Side-chain requirements of a minibinder for a RiboL-PSP-HEPN domain

A phenylalanine is the only aromatic residue in the site considered here, on a RiboL-PSP-HEPN domain-containing protein from Sphingomonadaceae. It shares a helix with several basic residues, and the target's N-terminal segment and a loop complete the surface.

Target sequence: MTRDDVLAATGEAVVAAQQLADHVERLRGSMDRALPTTGDAIVRWRDEERERPHALLRMFDRLYDLTSRKLFRGLLFLSGKTIAGLSAQNQFRRVEALGGIASAERWIELAATRNVLAHDDPTRPVEQAARANLAWREFIDLIAGTRQTISLLRTEGLIS

Starting binder, 75 residues: GYDELLRELEAFKRIVDAGAPDEEIIRRAVALLSEISAHKQRDLKLRLFDIVRARLGSEAVDIVVFMSDYNDDDD

Predicted starting complex, target first:
């Protein structure tokens, strides 16, 4: 495996992340009339309506991982920066310094959100509503950071 | 568990010491790092990095990290 393999894999990740961000944005938009919700409201949702929050949570995890593990690491490697031995938080700070995201501190908050959302489905409707609301709100900045990193990779000529 | 991963890491070191080709070393390191990370075995991760770095240099370690499904959040 070589630097060219990293370049190709980063290019593939850019295409995948762009498609996923667009899909998530559409899914998020389809829920604008239902979210934010409450415990009292969510218990009355139809089965089809209940599946959308689960999709949001899965897509949050997938987009966060794709961006943080592939796009950020690709950006760092192709920019000549070390990856191994850096904490995720320090990787985010270097990505910010390169212009890939607006704020490493905000991305650290997104990482904490991802961890909160990783738990199994809560049994209490108030908690279910809170997780759906959190994911719905937090996607805005997750999508924005993903798109900013993609834009940097393209405009700096680090990928084709 | 830990003991199984340690045996795999020792087997990996033996393959490296025996003069395995660079591409094989990297491929095996990527697979092993993914397993080690899934079990959150930080000491084994650092030993893996040391083995790869000693044989192939720091850029190869970064390639292994990039190519793996490794996540070192919360380390």
């Amino acid at each position: 495996m070589t630097r060219d393999d990293v370049l190709a894999a980063t290019g593939e990740a850019v295409v995948a992340a762009q498609q996923l961000a667009d899909h998530v944005e559409r899914l998020r938009g389809s829920m604008d009339r239902a979210l934010p919700t409450t415990g009292d409201a969510i218990v009355r949702w139809r089965d089809e309506e209940r599946e959308r929050p689960h999709a949001l949570l899965r897509m949050f995890d997938r987009l966060y991982d794709l961006t943080s593990r592939k796009l950020f690491r690709g950006l760092l490697f192709l920019s000549g920066k070390t990856i191994a031995g850096l904490s995720a938080q320090n990787q985010f700070r270097r990505v910010e310094a390169l212009g890939g995201i607006a704020s490493a501190e905000r991305w650290i908050e997104l990482a904490a959100t991802r961890n909160v959302l990783a738990h199994d489905d809560p049994t209490r409707p108030v908690e279910q509503a809170a997780r759906a609301n959190l994911a719905w709100r937090e996607f805005i900045d997750l999508i924005a950071g993903t798109r900013q990193t993609i834009s940097l990779l393209r405009t700096e000529g680090l990928i084709s | 568990g830990y003991d199984e991963l340690l045996r795999e890491l020792e087997a990996f070191k033996r393959i490296v010491d025996a003069g395995a080709p660079d591409e094989e070393i990297i491929r095996r390191a990527v697979a092993l790092l993914s397993e080690i990370s899934a079990h959150k075995q930080r000491d084994l991760k650092l030993r893996l990095f040391d083995i790869v770095r000693a044989r192939l240099g720091s850029e190869a370690v970064d390639i292994v990290v990039f190519m793996s499904d490794y996540n070192d959040d919360d380390d």

All structures and outcomes below are computed rather than measured, so real binding may differ.

The binder lays helix 4 across the site, with Glu59, Asp62 and Ile63 against that phenylalanine, target Phe77. Its helix 2 reaches target Met1, and its C-terminal loop runs past target Arg69, Arg73 and Ala88. Each step mutates the baseline, meaning the best design so far.

Step 1. The binder takes p.Glu23Val/p.Ile63Asp. Glu23, on helix 2, only grazes target Met1, while Ile63, on helix 4, rests against target Thr2, Val6 and Phe77. The prediction classes this mutant as strongly affinity-reducing, and it is dropped. No reliable bound pose emerges. A carboxylate forced into a largely nonpolar patch is the likelier cause, though the mutations are not tested separately.

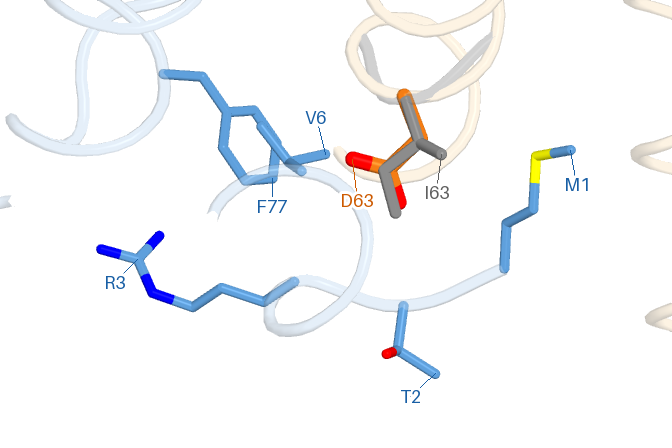
The p.Ile63Asp variant laid onto the earlier pose, with the old side chain gray, the new one orange, and target Met1, Thr2, Arg3, Val6 and Phe77 blue. In every panel, a dashed line is a polar contact in that particular model; only those that persist from model to model count as bonds in the text.

Step 2. Two carboxylates in the binder's loop become amides in p.Asp69Asn/p.Asp72Asn. The Asp69 backbone hydrogen-bonds to target Arg69, and Asp72 brushes target Arg73, Leu86, Ala88 and Gln91. With both installed, the binder is predicted to be about equivalent, so the baseline stands. Asn72 hydrogen-bonds to Arg73 and meets Ala88, but Asn69 loses the Arg69 bond and binder Asp73 leaves Ala88. Gains and losses may cancel.

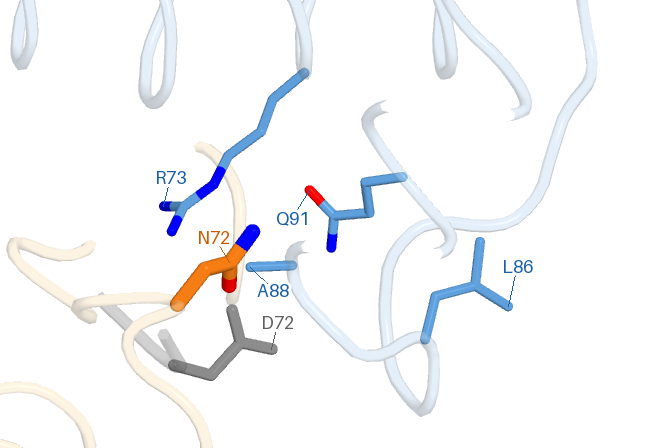
The p.Asp72Asn mutation beside target Arg73, Leu86, Ala88 and Gln91.

Step 3. Next is p.Asp62Thr, on helix 4. Asp62 lies against target Phe77, Thr82 and Ile83 and hydrogen-bonds to the backbone of Ile83 and Ala84. Bearing threonine, the binder is modelled to bind far less strongly, and aspartate stays. The variant cannot be placed with confidence. A carboxylate suits exposed backbone NH groups, and a neutral, branched side chain probably cannot grip the target loop in the same way.

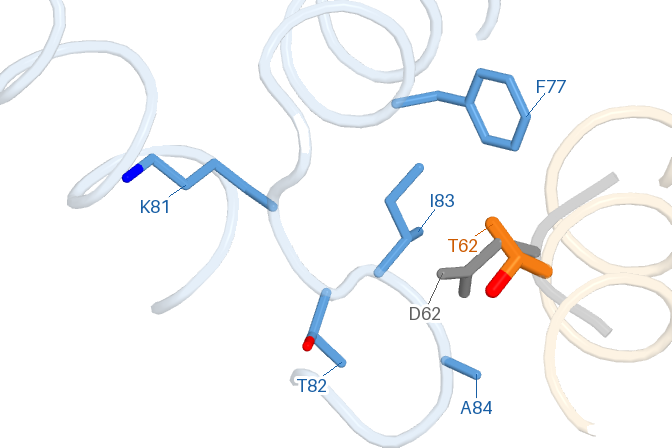
The p.Asp62Thr mutation with target Phe77, Lys81, Thr82, Ile83 and Ala84.

Step 4. The pair p.Phe66Tyr/p.Asp72Asn alters helix 4 and the loop. Phe66 sits among target Val6, Ala9, Arg73 and Gly74, its backbone bonded to Lys70, while Asp72 makes only glancing contacts. The pair is expected to raise affinity and becomes the baseline. Tyr66 keeps the old contacts, leans on Lys70 and hydrogen-bonds to the side chain and backbone of target Thr10. Asn72 bonds to the backbone of target Leu86 and touches Ser87 and Ala88. Elsewhere, binder Ile63 gains target Met1 and binder Asp73 leaves Ala88. Either mutation's polar contacts could explain the gain.

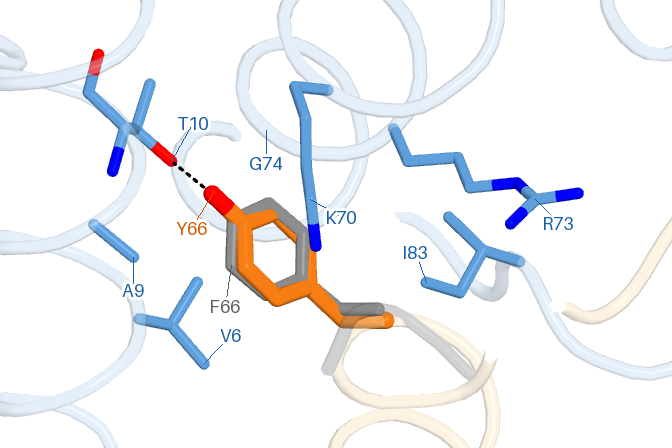
The p.Phe66Tyr mutation among target Val6, Ala9, Thr10, Lys70, Arg73, Gly74 and Ile83.

Step 5. In p.Asp62Thr/p.Tyr66His, helix 4 exchanges the residues that hydrogen-bond to the target's Ile83–Ala84 backbone and Thr10. Predicted binding is severely impaired, and the baseline is retained. There is no credible pose to inspect. Threonine at 62 was already enough to do this, so we learn little about histidine.

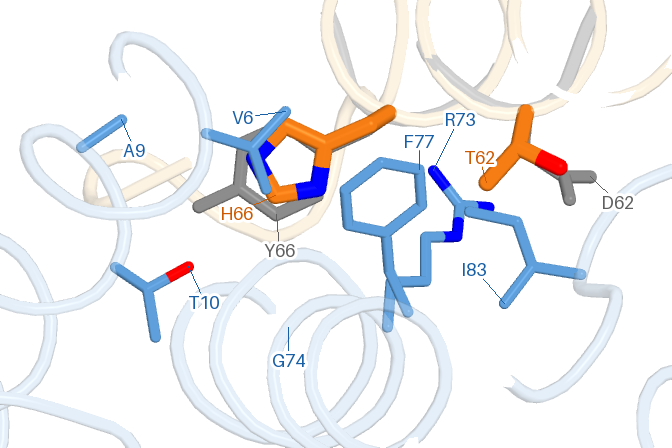
The p.Asp62Thr/p.Tyr66His variant laid onto the earlier pose, near target Val6, Thr10, Arg73, Phe77 and Ile83.

Step 6. The reversion p.Asn72Asp replaces the loop amide that bonds to the target's Leu86 backbone and touches Ser87 and Ala88. It is computed to be affinity-reducing, so asparagine stays. Asp72 makes just a backbone-to-backbone hydrogen bond with target Ala88. Asparagine therefore contributes alongside Tyr66, perhaps because its side chain can donate a hydrogen bond, which aspartate's cannot.

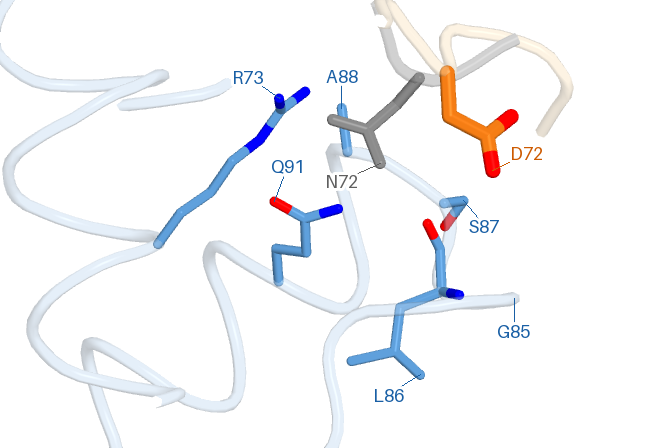
The p.Asn72Asp mutation near target Arg73, Gly85, Leu86, Ser87, Ala88 and Gln91.

Step 7. The mutation p.Val65Ala trims a helix 4 residue resting on target Ile83 and Ala84. With alanine installed, the model gives a roughly equivalent binder, and the baseline keeps valine. Ala65 still reaches both residues, and binder Tyr66 now touches Ile83, which may make up for the missing methyl groups.

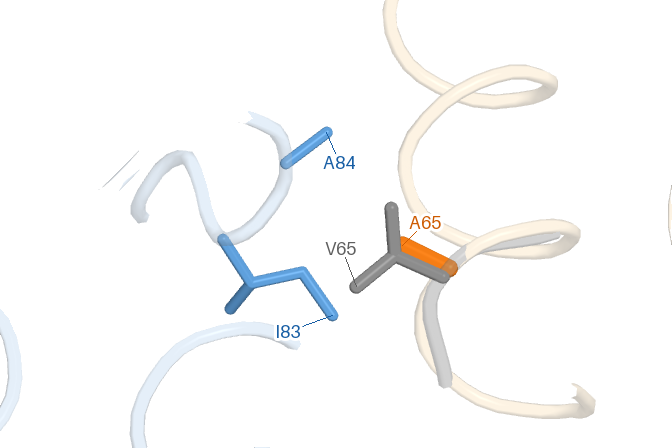
The p.Val65Ala mutation against target Ile83 and Ala84.

Step 8. Two acidic residues turn hydrophobic in p.Glu59Val/p.Asp74Leu. In this baseline, Glu59 on helix 4 forms a salt bridge with target Arg3 and lies on Phe77, while Asp74 in the loop skims target Ser87 and Ala88. The variant is predicted to bind less strongly and is set aside. Val59 keeps Phe77 without the salt bridge, Leu74 finds target Gln89, and binder Phe49 parts from target Ala84. The missing charge pair is a plausible cause, but is not isolated.

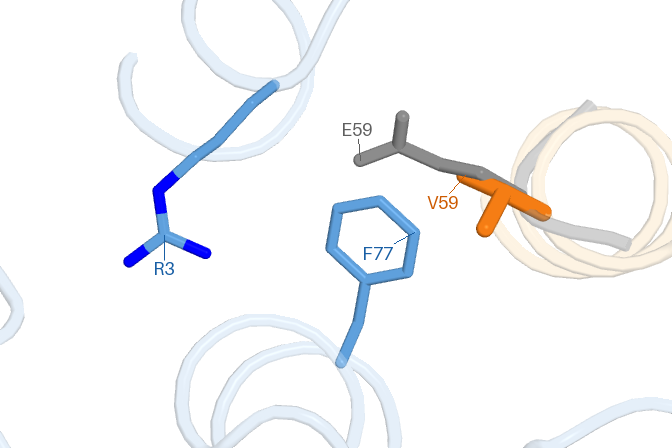
The p.Glu59Val mutation with target Arg3 and Phe77.

Step 9. In the loop, p.Tyr70Asn replaces a residue that hydrogen-bonds to target Arg73 through its backbone alone. The mutation is expected to raise affinity and is carried into the baseline. Asn70 preserves that bond and engages Arg73 with its side chain as well. A short amide probably presents an acceptor to the guanidinium group where the long phenol could not.

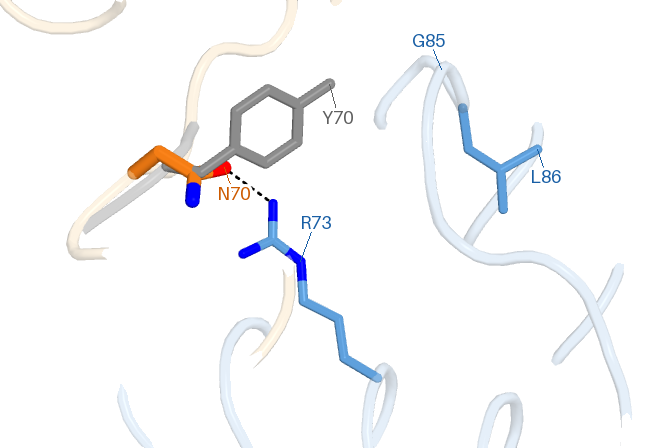
The p.Tyr70Asn mutation beside target Arg73, Gly85 and Leu86.

Step 10. Now p.Val65Ala is made with Asn70 present, Val65 still lying on target Ile83 and Ala84. Modelled binding is greatly impaired, and valine remains. Ala65 holds only Ala84. Binder Tyr66 again picks up Ile83 but loses its backbone bond to target Lys70, and the Asn70 side chain releases target Arg73. Since alanine was tolerated in step 7, valine's bulk may matter by supporting the geometry that Asn70 needs.

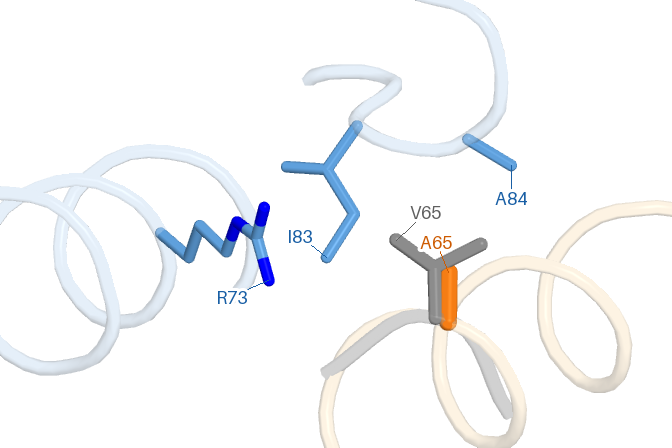
The p.Val65Ala mutation with target Arg73, Ile83 and Ala84.

Step 11. Two valines grow in p.Val30Leu/p.Val61Met. Val30, on helix 2, contacts target Met1, and Val61, on helix 4, scarcely reaches target Ala84. The prediction puts this mutant down as strongly affinity-reducing, and neither change is kept. Met61 settles on Ala84, while Leu30 has no stable partner. The binder backbone at Val65 and Ser68 gains bonds to target Arg73, but Ile63 loses target Val6 and Tyr66 loses target Lys70. Extra bulk at either position may shift helix 4 in its seat.

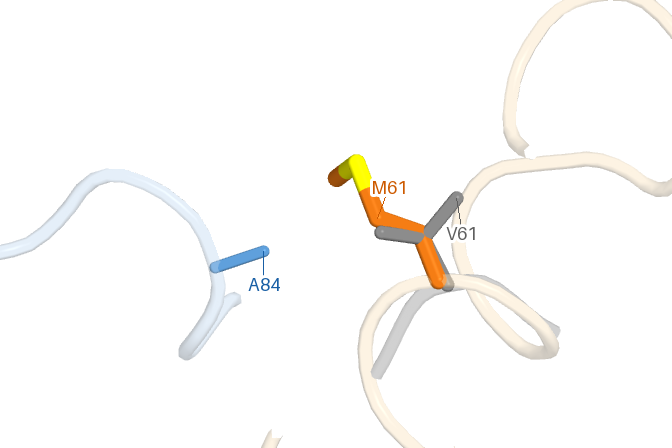
The p.Val61Met mutation next to target Ala84.

Step 12. The reversion p.Tyr66Phe removes only the hydroxyl through which helix 4 bonds to target Thr10. With phenylalanine installed, the binder is predicted to be far inferior, so tyrosine stays. The ring still meets target Val6, Ala9, Arg73 and Gly74, and the backbone bond to Lys70 survives, but the Thr10 bonds and the packing against Lys70 go. This isolates the hydroxyl, whose value most likely lies in fastening the ring to Thr10.

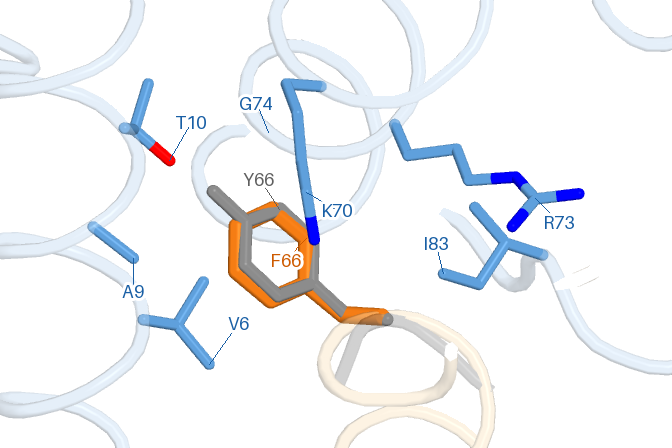
The p.Tyr66Phe mutation among target Val6, Ala9, Thr10, Lys70, Arg73, Gly74 and Ile83.

Step 13. At the same position, p.Tyr66Asp replaces the whole ring, which spans the target helices carrying Thr10 and Arg73. Bearing aspartate, the binder is computed to bind far more weakly, and the baseline holds. No trustworthy complex forms. Aspartate is presumably too short to fill the space or reach Thr10, and its charge is costly to bury even with basic residues nearby.

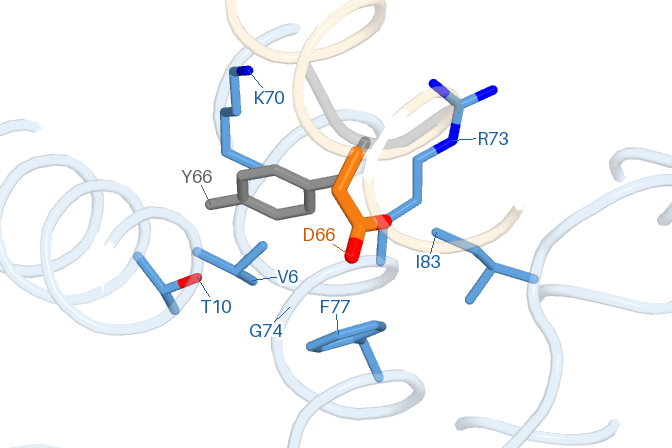
The p.Tyr66Asp variant laid onto the earlier pose, with target Val6, Thr10, Lys70, Arg73 and Phe77.

Step 14. The mutation p.Asn72Gly strips the side chain from a loop residue that has no persistent target contact in this baseline. It is expected to lower affinity sharply and is not adopted. Gly72 hovers near target Arg73, Leu86 to Ala88 and Gln91, and the binder backbone even gains bonds to target Arg69 and Arg73. The contacts do not explain the loss, although glycine might make the loop costlier to order.

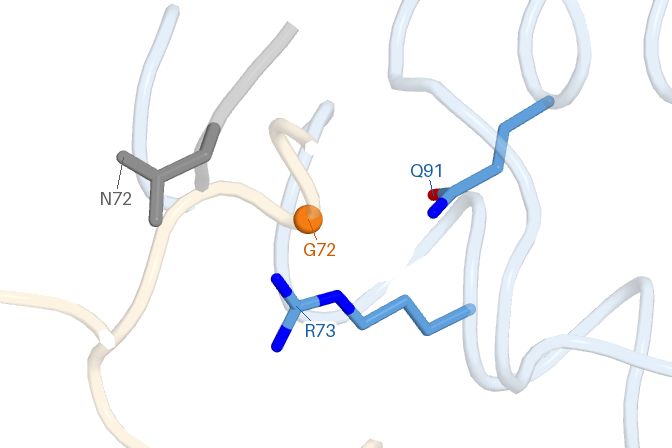
The p.Asn72Gly mutation, with the old binder laid onto the new pose near target Arg73 and Gln91.

Step 15. Back on helix 4, p.Asp62Ser puts a small hydroxyl in place of the carboxylate bonded to the target's Ile83–Ala84 backbone. Predicted binding is heavily impaired, and Asp62 is retained. As with threonine, no convincing pose appears. Serine is unbranched, so the shared problem is probably the missing carboxylate rather than crowding.

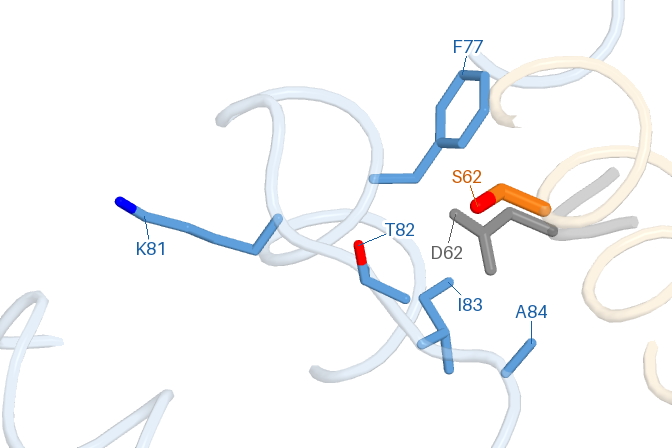
The p.Asp62Ser mutation with target Phe77, Lys81, Thr82, Ile83 and Ala84.

Step 16. The pair p.Val61Lys/p.Asn71Ser changes a helix 4 residue grazing target Ala84 and a loop residue brushing target Arg69 and Arg73. The model classes it as strongly affinity-reducing, leaving the baseline in place. Lys61 lies on Ala84, Ser71 stays marginal, and the binder's Val65 backbone gains a bond to Arg73. However, binder Ile63 and Tyr66 lose their packing with target Val6 and Lys70, respectively, and binder Asp69 loses the salt bridge it makes to Arg69 in the baseline. The echo of step 11 suggests that long side chains at 61 displace the helix, though neither step tests that alone.

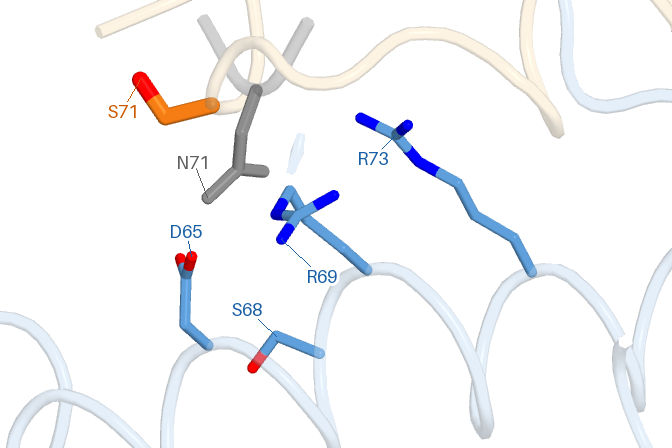
The p.Asn71Ser mutation near target Asp65, Ser68, Arg69 and Arg73.

Step 17. In p.Asp73Ser, the loop gives up a carboxylate that lightly touches target Ser87 and Ala88. With serine installed, the binder is expected to be much inferior, and the mutation is dropped. Ser73 just reaches target Arg73. The binder also loses Tyr66's packing against target Lys70, Asp69's salt bridge to target Arg69 and Asn70's side-chain bond to target Arg73. Aspartate may help position the loop over this basic surface.

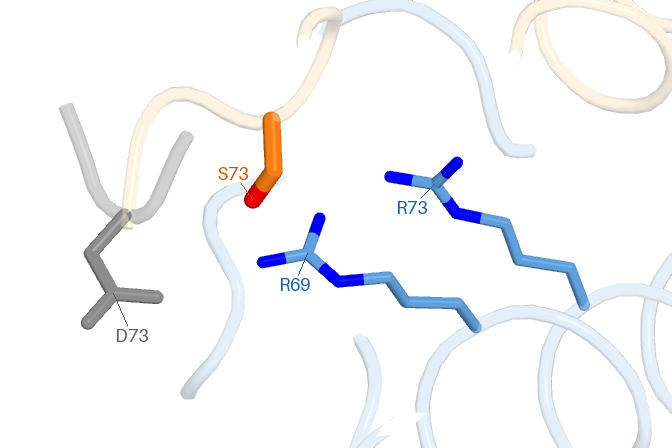
The p.Asp73Ser mutation, with the old binder laid onto the new pose near target Arg69 and Arg73.

The best design is the baseline from step 9, carrying p.Phe66Tyr/p.Tyr70Asn/p.Asp72Asn. It is predicted to bind far better than the start, with a confidently modelled interface.

Final sequence: GYDELLRELEAFKRIVDAGAPDEEIIRRAVALLSEISAHKQRDLKLRLFDIVRARLGSEAVDIVVYMSDNNNDDD

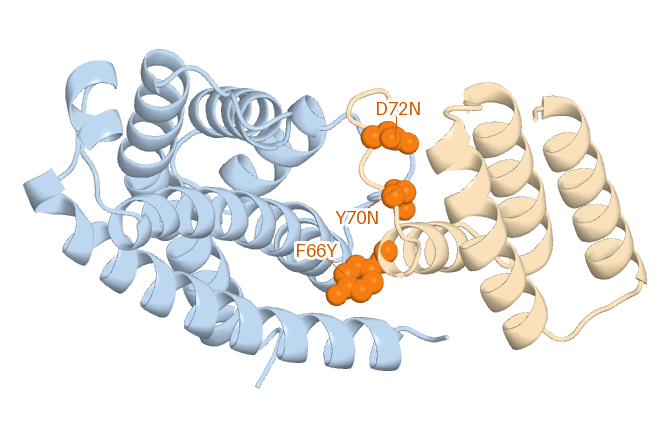
The whole final complex, with the target pale blue, the binder pale orange and the side chains that differ from the start as orange spheres.

The predictions favor a helix with well-placed polar anchors amid nonpolar packing. Binder position 62 wants aspartate for the backbone of target Ile83 and Ala84, and position 66 wants tyrosine, with its ring between the target helices and its hydroxyl at Thr10. Around them, binder Ile63 and Met67 cover the target's N-terminal segment, helped at Met1 by Ile26 and Val30. Binder Val65 rests on the target loop, and Glu59 pairs with target Arg3.

In the binder's loop, the predictions favor asparagine at 70 for target Arg73, beside an Asp69 that pairs with target Arg69. They also favor keeping Asn72 and Asp73, despite their sparse direct contacts. They argue against small hydroxyl residues at 62, loss of the ring or hydroxyl at 66, glycine or aspartate at 72, and alanine at 65 once Asn70 is present. With less certainty, because the evidence comes from paired mutations, they also argue against a charge at 63, long side chains at 61 and loss of the carboxylate at 59.